The binder, a nanobody, covers a surface of the ribosomal silencing factor RsfS (from unclassified Candidatus Omnitrophota) where strands, loops and helices present oily side chains alongside charged ones. Every structure and effect on binding here is a computed estimate, not a measurement.

Target sequence: MQPKRIALLSRDAALDKKAENPVILDVGKLTSVARYFVITHGNSDRHVKAIAENIIDTAKSKHLKVYHREGLEDGRWVLLDLGNVLVHVFYRETRDFYGLERLWGDAKKV

Starting nanobody: QVQLQESGGGLVQAGGSLRLSCAASGSSISNAIMGWYRQAPGKQREFVAISLGKFAFYAGSVKGRFTISRDNAKNTVYLQMNSLEPEDTAVYYCNVYKNKEDYWGQGTQVTVSA

Predicted complex (target, then binder):
């Protein structure tokens, strides 16, 4: 599956669990760790976990490999490694604190 | 709880290098979110680098010049700063997030002269 389709699938899976303000950033010219970042937030640690788990389940149902996951237990910043797509699910109050969107302000939004 | 001691700051000429250290005590930094922030005079504190698991993320202004790393045996996080520029002049703060709490160091001054 093409990386852009993986990013869109991840966004849609997040929205299915009512994730807030998802953004897809094309970071391929700015970093080698991924082609796309998907950034969204939930309003509680349980909500963040539910969003992240639905993304994982949806990826598996499409036969996509989940290479790595971080932060799922805490629910502050969950990072899902889908290869060319990194999904970031923040607790709402911490999204601005880490400032990933400002960091990649030169990236094109999808 | 977790206590953080920063060191390695100082005065350096443009083009030079420094390595900042942040020694943690009271708890292991394994599985912690760890980062470096900086604040220049009259400016807001800004993100420099974050380590989450095997991933590291950098502010655009420092990417390629700075490297965050950790040594779990020494319970210490590092910031290697290369090709320093006067715009890097700031107080650098270590941050560790663990068990739903943020911990901050006292800061270490970095001054880069032309």
């Amino acid at each position: 599956m093409q990386p852009k389709r993986i990013a869109l699938l991840s966004r849609d899976a997040a929205l299915d669990k009512k994730a807030e303000n998802p953004v897809i950033l094309d970071v391929g010219k700015l970093t080698s760790v991924a082609r796309y970042f998907v950034i969204t937030h939930g309003n509680s640690d349980r909500h963040v976990k539910a969003i992240a788990e639905n993304i994982i389940d949806t990826a598996k149902s499409k036969h996509l490999k989940v290479y790595h996951r971080e932060g799922l237990e805490d629910g502050r910043w969950v990072l899902l490694d889908l290869g060319n797509v990194l999904v970031h699910v923040f607790y709402r109050e911490t999204r601005d604190f880490y400032g990933l969107e400002r960091l990649w302000g030169d990236a094109k939004k999808v | 709880q977790v206590q953080l001691q920063e060191s390695g700051g100082g005065l350096v000429q443009a083009g030079g290098s420094l390595r900042l250290s942040c020694a943690a005590s009271g708890s292991s930094i394994s599985n912690a979110i760890m980062g470096w922030y900086r604040q220049a005079p009259g400016k807001q504190r800004e993100f420099v680098a974050i380590s989450l698991g095997k991933f590291a993320f950098y502010a655009g202004s420092v990417k390629g010049r700075f490297t965050i790393s950790r040594d779990n045996a020494k319970n210490t996080v590092y910031l290697q700063m290369n090709s320093l520029e006067p715009e890097d002049t700031a107080v650098y703060y270590c941050n560790v997030y663990k068990n739903k709490e943020d911990y901050w160091g006292q800061g270490t001054q970095v001054t880069v002269s032309a």

Numbering runs sequentially along each chain, without an antibody scheme. Each mutant is made from, and compared with, the parent sequence, meaning the best design so far. Replacements are always in the binder.

## Mutant 1

In CDR2, Leu52 rests against target Glu70, Trp77 and Leu79. Is binding up, down or flat after Leu52Tyr?

Prediction: Up. Tyrosine keeps those contacts and hydrogen-bonds to the backbone of target Gly71 and Trp77, probably anchoring the loop through both ring and hydroxyl. This becomes the parent sequence.

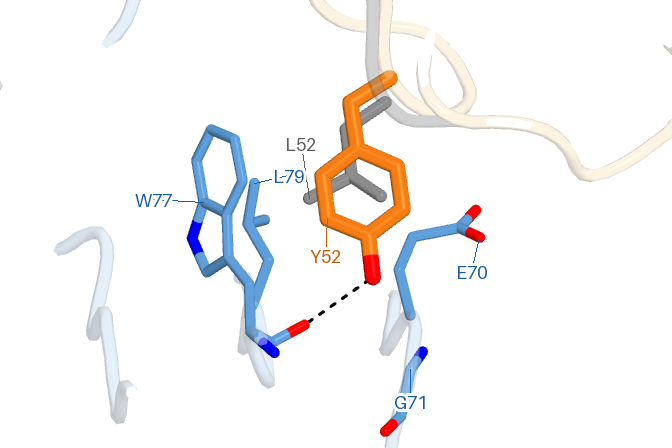
Leu52Tyr, old side chain gray and new orange, with target Glu70, Gly71, Trp77 and Leu79 in blue. Only one of the repeated predictions is pictured each time, with dashes for its possible hydrogen bonds; some don't hold up in repeat predictions, and the text doesn't count them.

## Mutant 2

Gly53, next along CDR2, grazes target Glu70. What does Gly53Leu do to affinity?

Prediction: Lowers it sharply, and no reliable complex emerges. The loop may lack room for leucine or need glycine's flexibility.

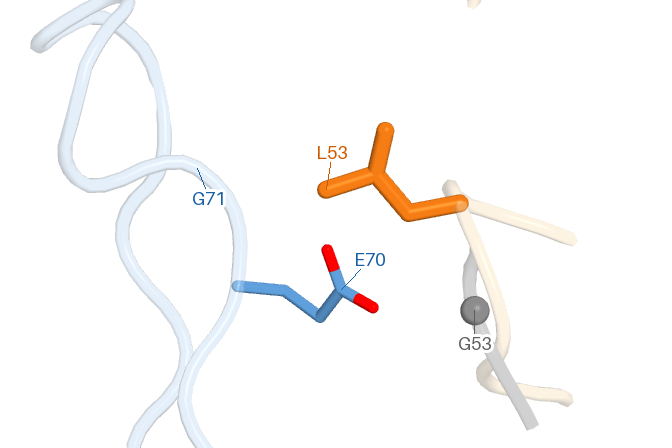
Gly53Leu with target Glu70 and Gly71.

## Mutant 3

In CDR2, Ile50 contacts target Trp77 and Tyr98, while Lys54 touches target His68 and pairs with Asp81. CDR3's Asp102 pairs with target Arg76. Is binding better after Ile50Met, Lys54Thr and Asp102Thr?

Prediction: No, much worse, with no dependable placement. Removing the charges behind these salt bridges could explain it, though no replacement is isolated.

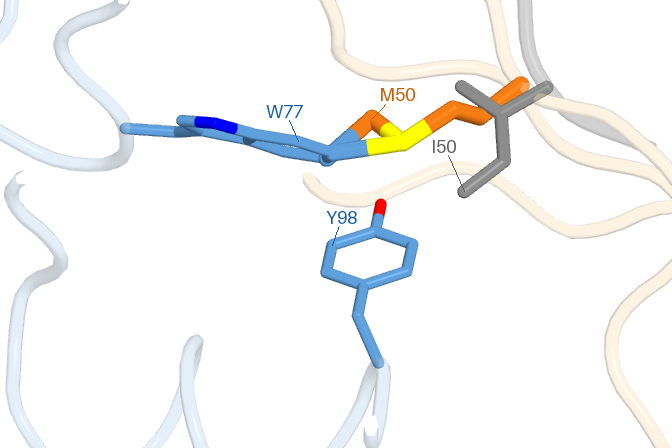
Ile50Met with target Trp77 and Tyr98.

## Mutant 4

CDR1's Ile33 lies against target Trp77 and Tyr98. CDR3's Tyr97 contacts target Asp74 and Arg76, hydrogen-bonding to the former. Is binding gained or reduced with Ile33Val and Tyr97Phe?

Prediction: Greatly reduced, and the binder's position becomes uncertain. Valine offers less packing surface and phenylalanine lacks the hydroxyl, but this mutant cannot separate their effects.

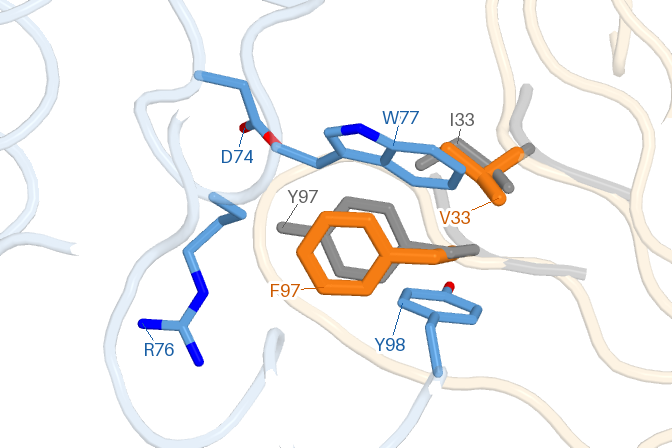
Tyr97Phe and Ile33Val with target Asp74, Arg76, Trp77 and Tyr98.

## Mutant 5

Tyr52 bonds to the target backbone, CDR2's Phe55 covers target Val33, Leu79, Asp81 and Leu86, and Asp102 pairs with target Arg76. What happens to affinity with Tyr52Asp, Phe55Ile and Asp102Glu?

Prediction: It falls steeply, leaving no trustworthy pose. One suspect is the aspartate, which would put negative charge near target Glu70.

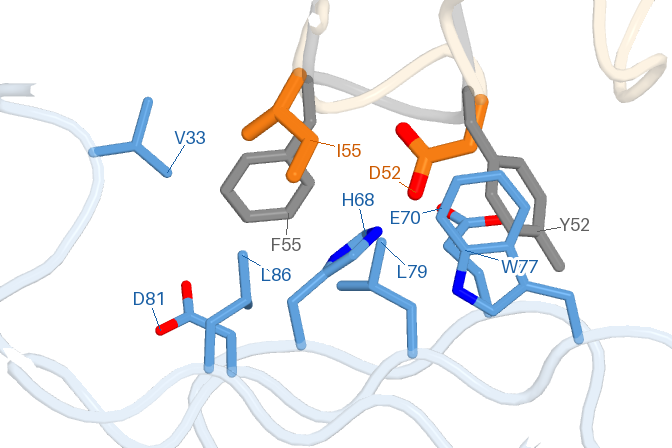
Phe55Ile and Tyr52Asp, overlaid on the parent's pose, with target Val33, Glu70, Trp77, Leu79, Asp81 and Leu86.

## Mutant 6

Phe55 covers that same largely oily patch, and CDR3's Asn95 just reaches target Phe97. How does a mutant with Phe55Leu and Asn95Tyr bind compared with the parent?

Prediction: More tightly. Leu55 retains target Val33, Leu79 and Leu86, while Tyr95 meets target Phe97 and Tyr98 and hydrogen-bonds to the latter. Filling space beside those rings plausibly helps, though either replacement could be responsible. Both are carried forward.

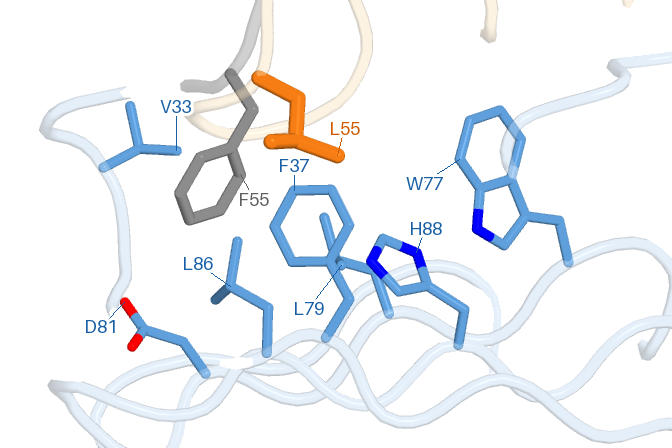
Phe55Leu with target Val33, Leu79, Asp81 and Leu86.

## Mutant 7

Tyr52 bonds to the target backbone, Tyr97 to target Asp74, and Asp102 pairs with target Arg76. Is binding up, down or flat after Tyr52Phe, Tyr97Arg and Asp102Glu?

Prediction: Far down, without a credible complex. Phenylalanine lacks the hydroxyl, arginine may repel target Arg76, and glutamate may misplace the salt bridge; any could contribute.

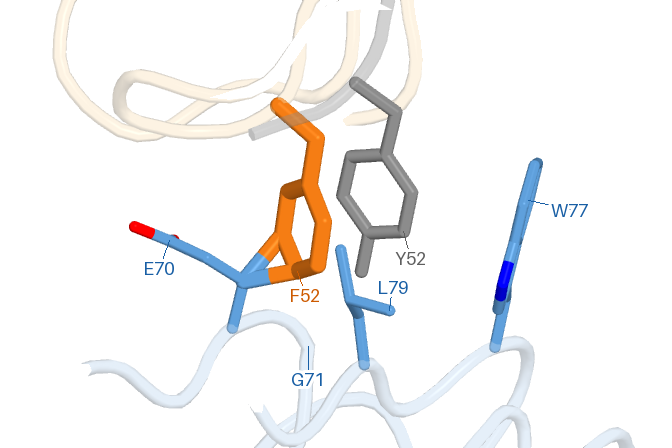
Tyr52Phe with target Glu70, Gly71, Trp77 and Leu79.

## Mutant 8

CDR2's Phe57 now sits against target Trp77, Leu100, Leu103 and Trp104. What does Phe57Met do to affinity?

Prediction: Raises it. Methionine keeps the helical residues, target Leu100, Leu103 and Trp104. Binder Leu55 shifts onto target Trp77, and binder Lys54 gains a backbone hydrogen bond at target Gly83. A flexible hydrophobic chain may let the loop settle better. Met57 joins the parent sequence.

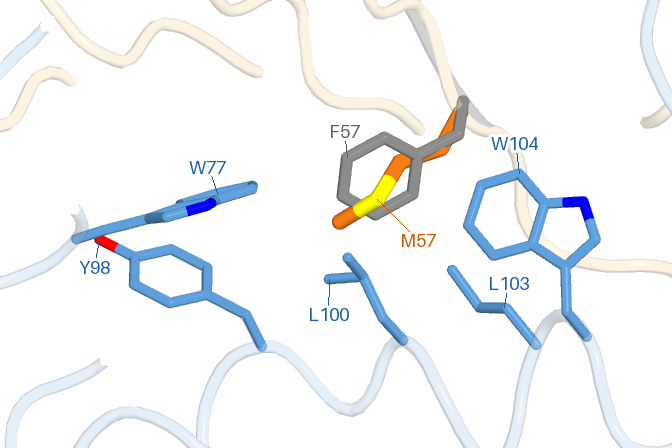
Phe57Met with target Trp77, Leu100, Leu103 and Trp104.

## Mutant 9

CDR2's Ala56 has no persistent contact with the target. Is binding better after Ala56Thr?

Prediction: No, essentially unchanged. Threonine makes no lasting contact either, which probably explains the indifference. Alanine stays.

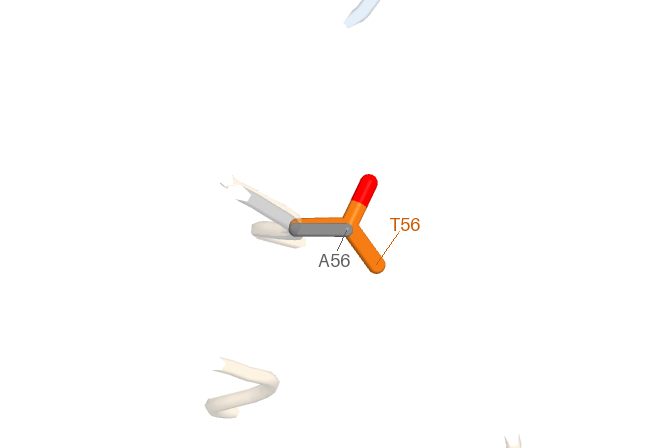
Ala56Thr, with no target residue near enough to draw.

## Mutant 10

CDR1's Ala32 makes no regular target contact, while Tyr52 touches target Glu70, Trp77 and Leu79 and bonds to the Trp77 backbone. Is binding gained or reduced with Ala32Leu and Tyr52Ile?

Prediction: Heavily reduced. Leu32 only brushes target Glu70. Ile52 keeps the packing but loses the hydrogen bond, a likely cost, and CDR3's bonds to target Asp74 also disappear.

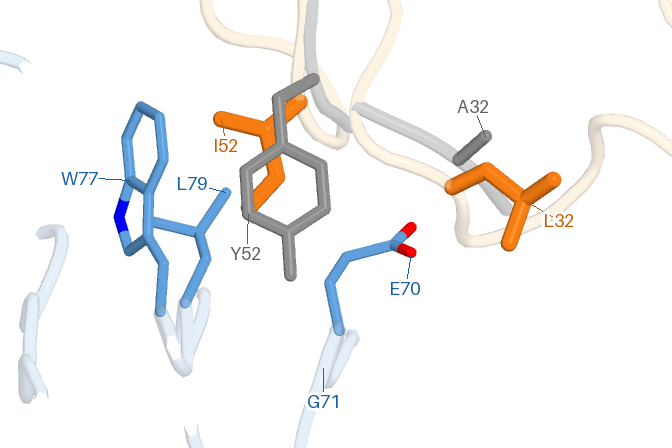
Tyr52Ile and Ala32Leu with target Glu70, Gly71, Trp77 and Leu79.

## Mutant 11

With Tyr52 making those same contacts in the parent, what does Tyr52Ile alone do to affinity?

Prediction: Reduces it greatly. The same hydrogen bonds vanish, so this replacement suffices without Ala32Leu. Oily contact alone apparently cannot match tyrosine here.

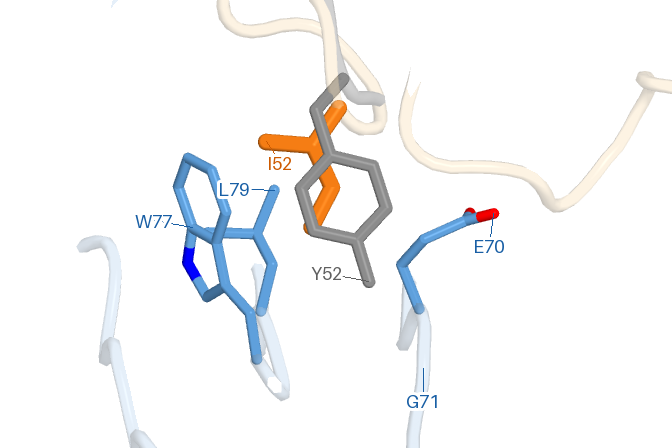
Tyr52Ile with target Glu70, Gly71, Trp77 and Leu79.

## Mutant 12

CDR1's Met34 has no stable target contact, CDR2's Ala59 skims target Leu103, and Tyr97 contacts target Arg76 and hydrogen-bonds to Asp74. How does a mutant with Met34Val, Ala59Glu and Tyr97Phe compare with the parent?

Prediction: It binds more tightly. Binder Phe97 keeps both neighbors without the hydrogen bond, and Val34 and Glu59 add no contacts, so the gain is unexplained. The hydroxyl seems dispensable, casting suspicion on Ile33Val in mutant 4, although that parent differed. All three replacements are kept.

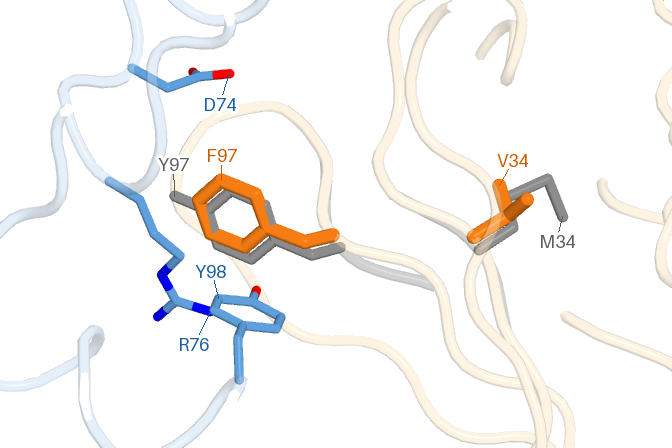
Tyr97Phe and Met34Val with target Asp74, Arg76 and Tyr98.

## Mutant 13

Tyr52 now bonds to the backbone of target Glu70, Gly71 and Trp77, and still touches Leu79. Is binding up, down or flat after Tyr52Thr?

Prediction: Sharply down, with no convincing pose. Threonine has a hydroxyl but is probably too short to deliver it to that backbone.

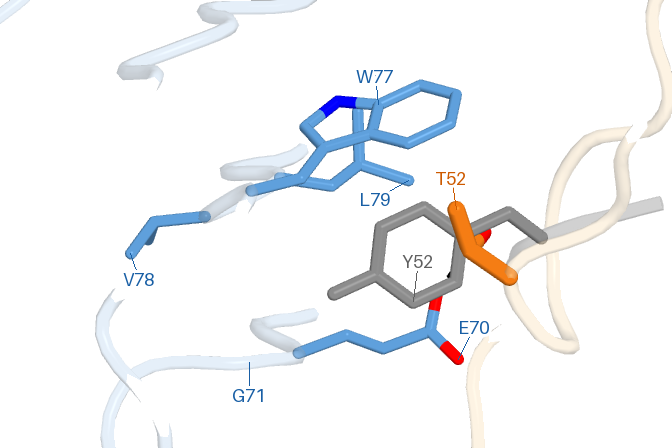
Tyr52Thr with target Glu70, Gly71, Trp77 and Leu79.

## Mutant 14

Met57 touches target Trp77, Leu100, Leu103 and Trp104. What does Met57Phe do to affinity?

Prediction: Lowers it. The ring misses target Trp104, and binder Leu55 slides from target Trp77 back to Leu79 and Leu86. As in mutant 8, methionine seems to let both residues fit better.

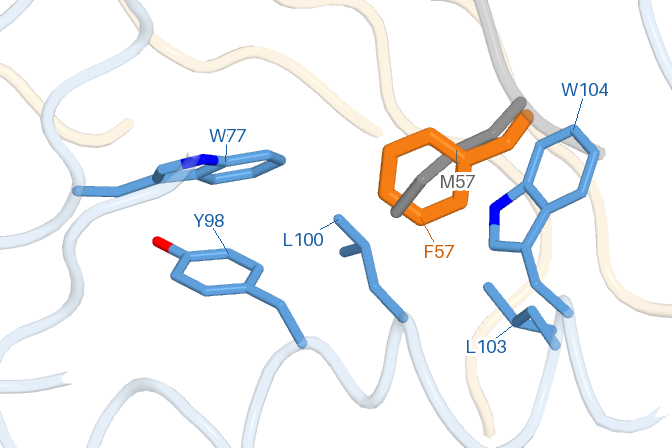
Met57Phe with target Trp77, Leu100, Leu103 and Trp104.

## Mutant 15

Leu55 leans on target Trp77 and Trp104, and CDR3's Asn99 grazes target Asp74. Is binding better after Leu55Ser and Asn99Arg?

Prediction: No, far worse, and the complex is poorly defined. Small, polar serine probably leaves the tryptophans less covered, though arginine may share the blame.

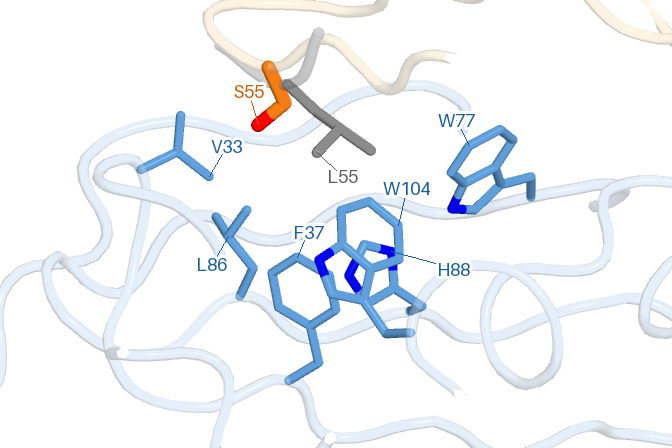
Leu55Ser, overlaid on the parent's pose, with target Val33, Trp77, Leu86 and Trp104.

## Mutant 16

CDR2's Tyr58 makes only glancing contact with target Leu103. Is binding gained or reduced with Tyr58Met?

Prediction: Neither; it is about the same. Methionine is equally peripheral, so presumably little is at stake. Tyrosine stays.

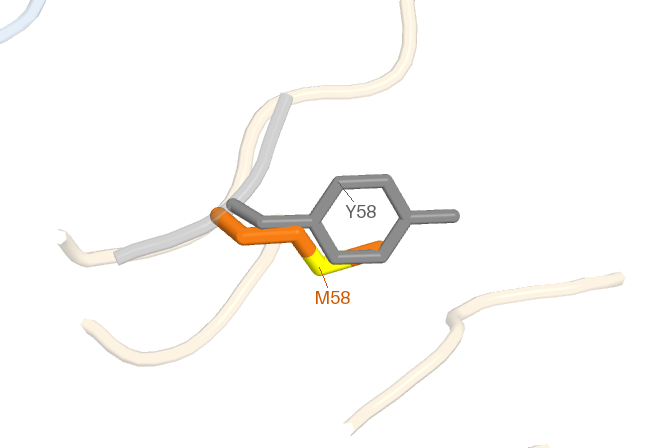
Tyr58Met, with no target residue near enough to draw.

## Mutant 17

Lys54 pairs with target Asp81 and bonds to the backbone of target Val33 and Gly83. Leu55 contacts target Trp77 and Trp104, and binder Phe97 contacts target Asp74 and Arg76. What happens to affinity with Lys54Tyr, Leu55Val and Phe97Trp?

Prediction: It drops greatly. Tyr54 hydrogen-bonds to target Asp81 but loses the salt bridge and backbone bonds. Val55 trades the tryptophans for target Leu79, and binder Trp97 keeps only target Arg76. Each loss may contribute.

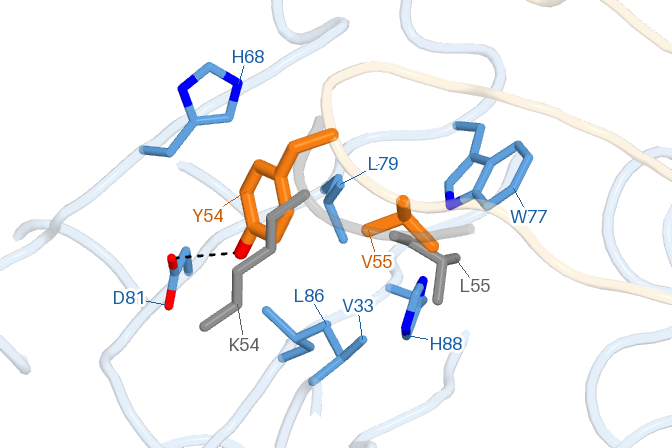
Lys54Tyr and Leu55Val with target Val33, His68, Trp77, Leu79 and Asp81.

## Mutant 18

Tyr52 bonds to the target backbone, Tyr95 hydrogen-bonds to target Arg76 and Tyr98, and binder Phe97 rests on target Asp74 and Arg76. How does a mutant with Tyr52Val, Tyr95Asn and Phe97Tyr compare with the parent?

Prediction: It binds much more weakly. Val52 keeps only packing with target Trp77 and Leu79, Asn95 has no lasting contact, and Tyr97 packs as before. The lost hydrogen bonds at positions 52 and 95 are the likeliest cause.

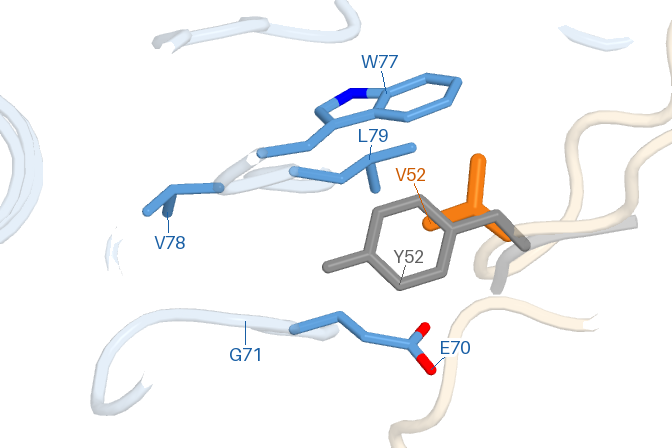
Tyr52Val with target Glu70, Gly71, Trp77 and Leu79.

## Mutant 19

Gly53 lightly touches target Glu70 and Leu79, and Tyr58 skims target Leu103. Is binding up, down or flat after Gly53Ser and Tyr58Lys?

Prediction: Far down. Ser53 presses on target Leu79, and binder Lys54 loses its packing on target Asp81 and its bond to Gly83. Lys58 remains peripheral. Given mutants 2 and 16, serine displacing the loop is the likelier explanation, though it is not isolated.

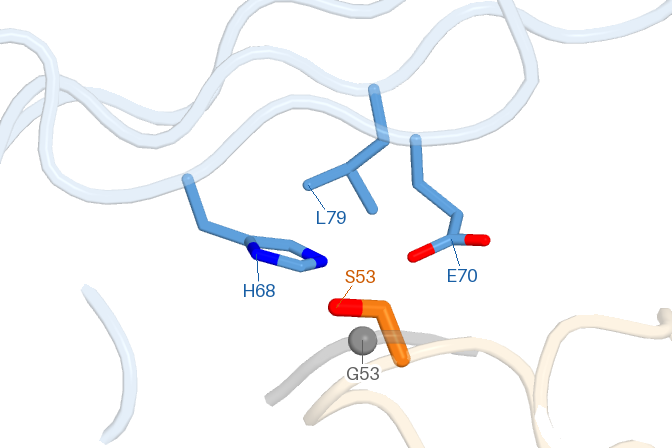
Gly53Ser with target His68, Glu70 and Leu79.

## The resulting design

The best design is mutant 12, which carries Met34Val, Leu52Tyr, Phe55Leu, Phe57Met, Ala59Glu, Asn95Tyr and Tyr97Phe. It is predicted to bind far better than the start, with a confidently modelled interface.

Final sequence: QVQLQESGGGLVQAGGSLRLSCAASGSSISNAIVGWYRQAPGKQREFVAISYGKLAMYEGSVKGRFTISRDNAKNTVYLQMNSLEPEDTAVYYCYVFKNKEDYWGQGTQVTVSA

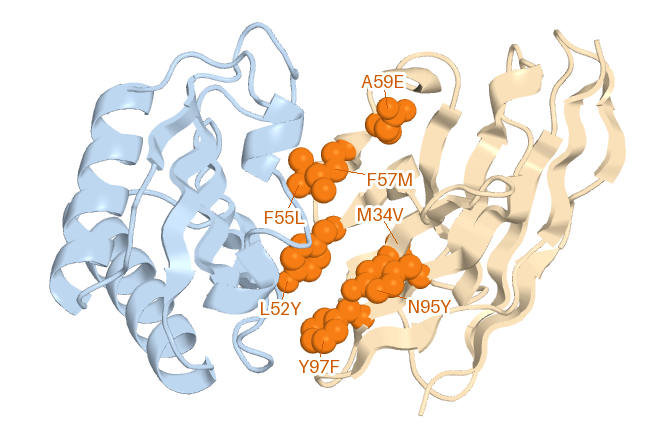
The final complex, target pale blue and binder pale orange, with side chains that differ from the start as orange spheres.

## What this target wants

The predictions favor hydrophobic cover around target Trp77, supplied by binder Ile33, Ile50, Tyr52, Leu55 and Met57. The clearest preference is tyrosine at 52, which both packs and reaches the target backbone. At 57, flexible methionine is favored over phenylalanine against target Leu100, Leu103 and Trp104, and position 53 appears to need glycine.

Around this core, the favored design pairs binder Lys54, Lys100 and Asp102 with target Asp81, Asp45 and Arg76, respectively. It also places binder Tyr95 against target Tyr98 and an aromatic ring at binder position 97 against target Asp74 and Arg76. None of these was tested alone.

The predictions argue against short or purely oily side chains at 52 and bulk at 53. Less certainly, they discourage shrinking Ile33 or Leu55 and removing the paired charges. Positions 56 and 58 tolerate threonine and methionine, respectively, with no predicted gain.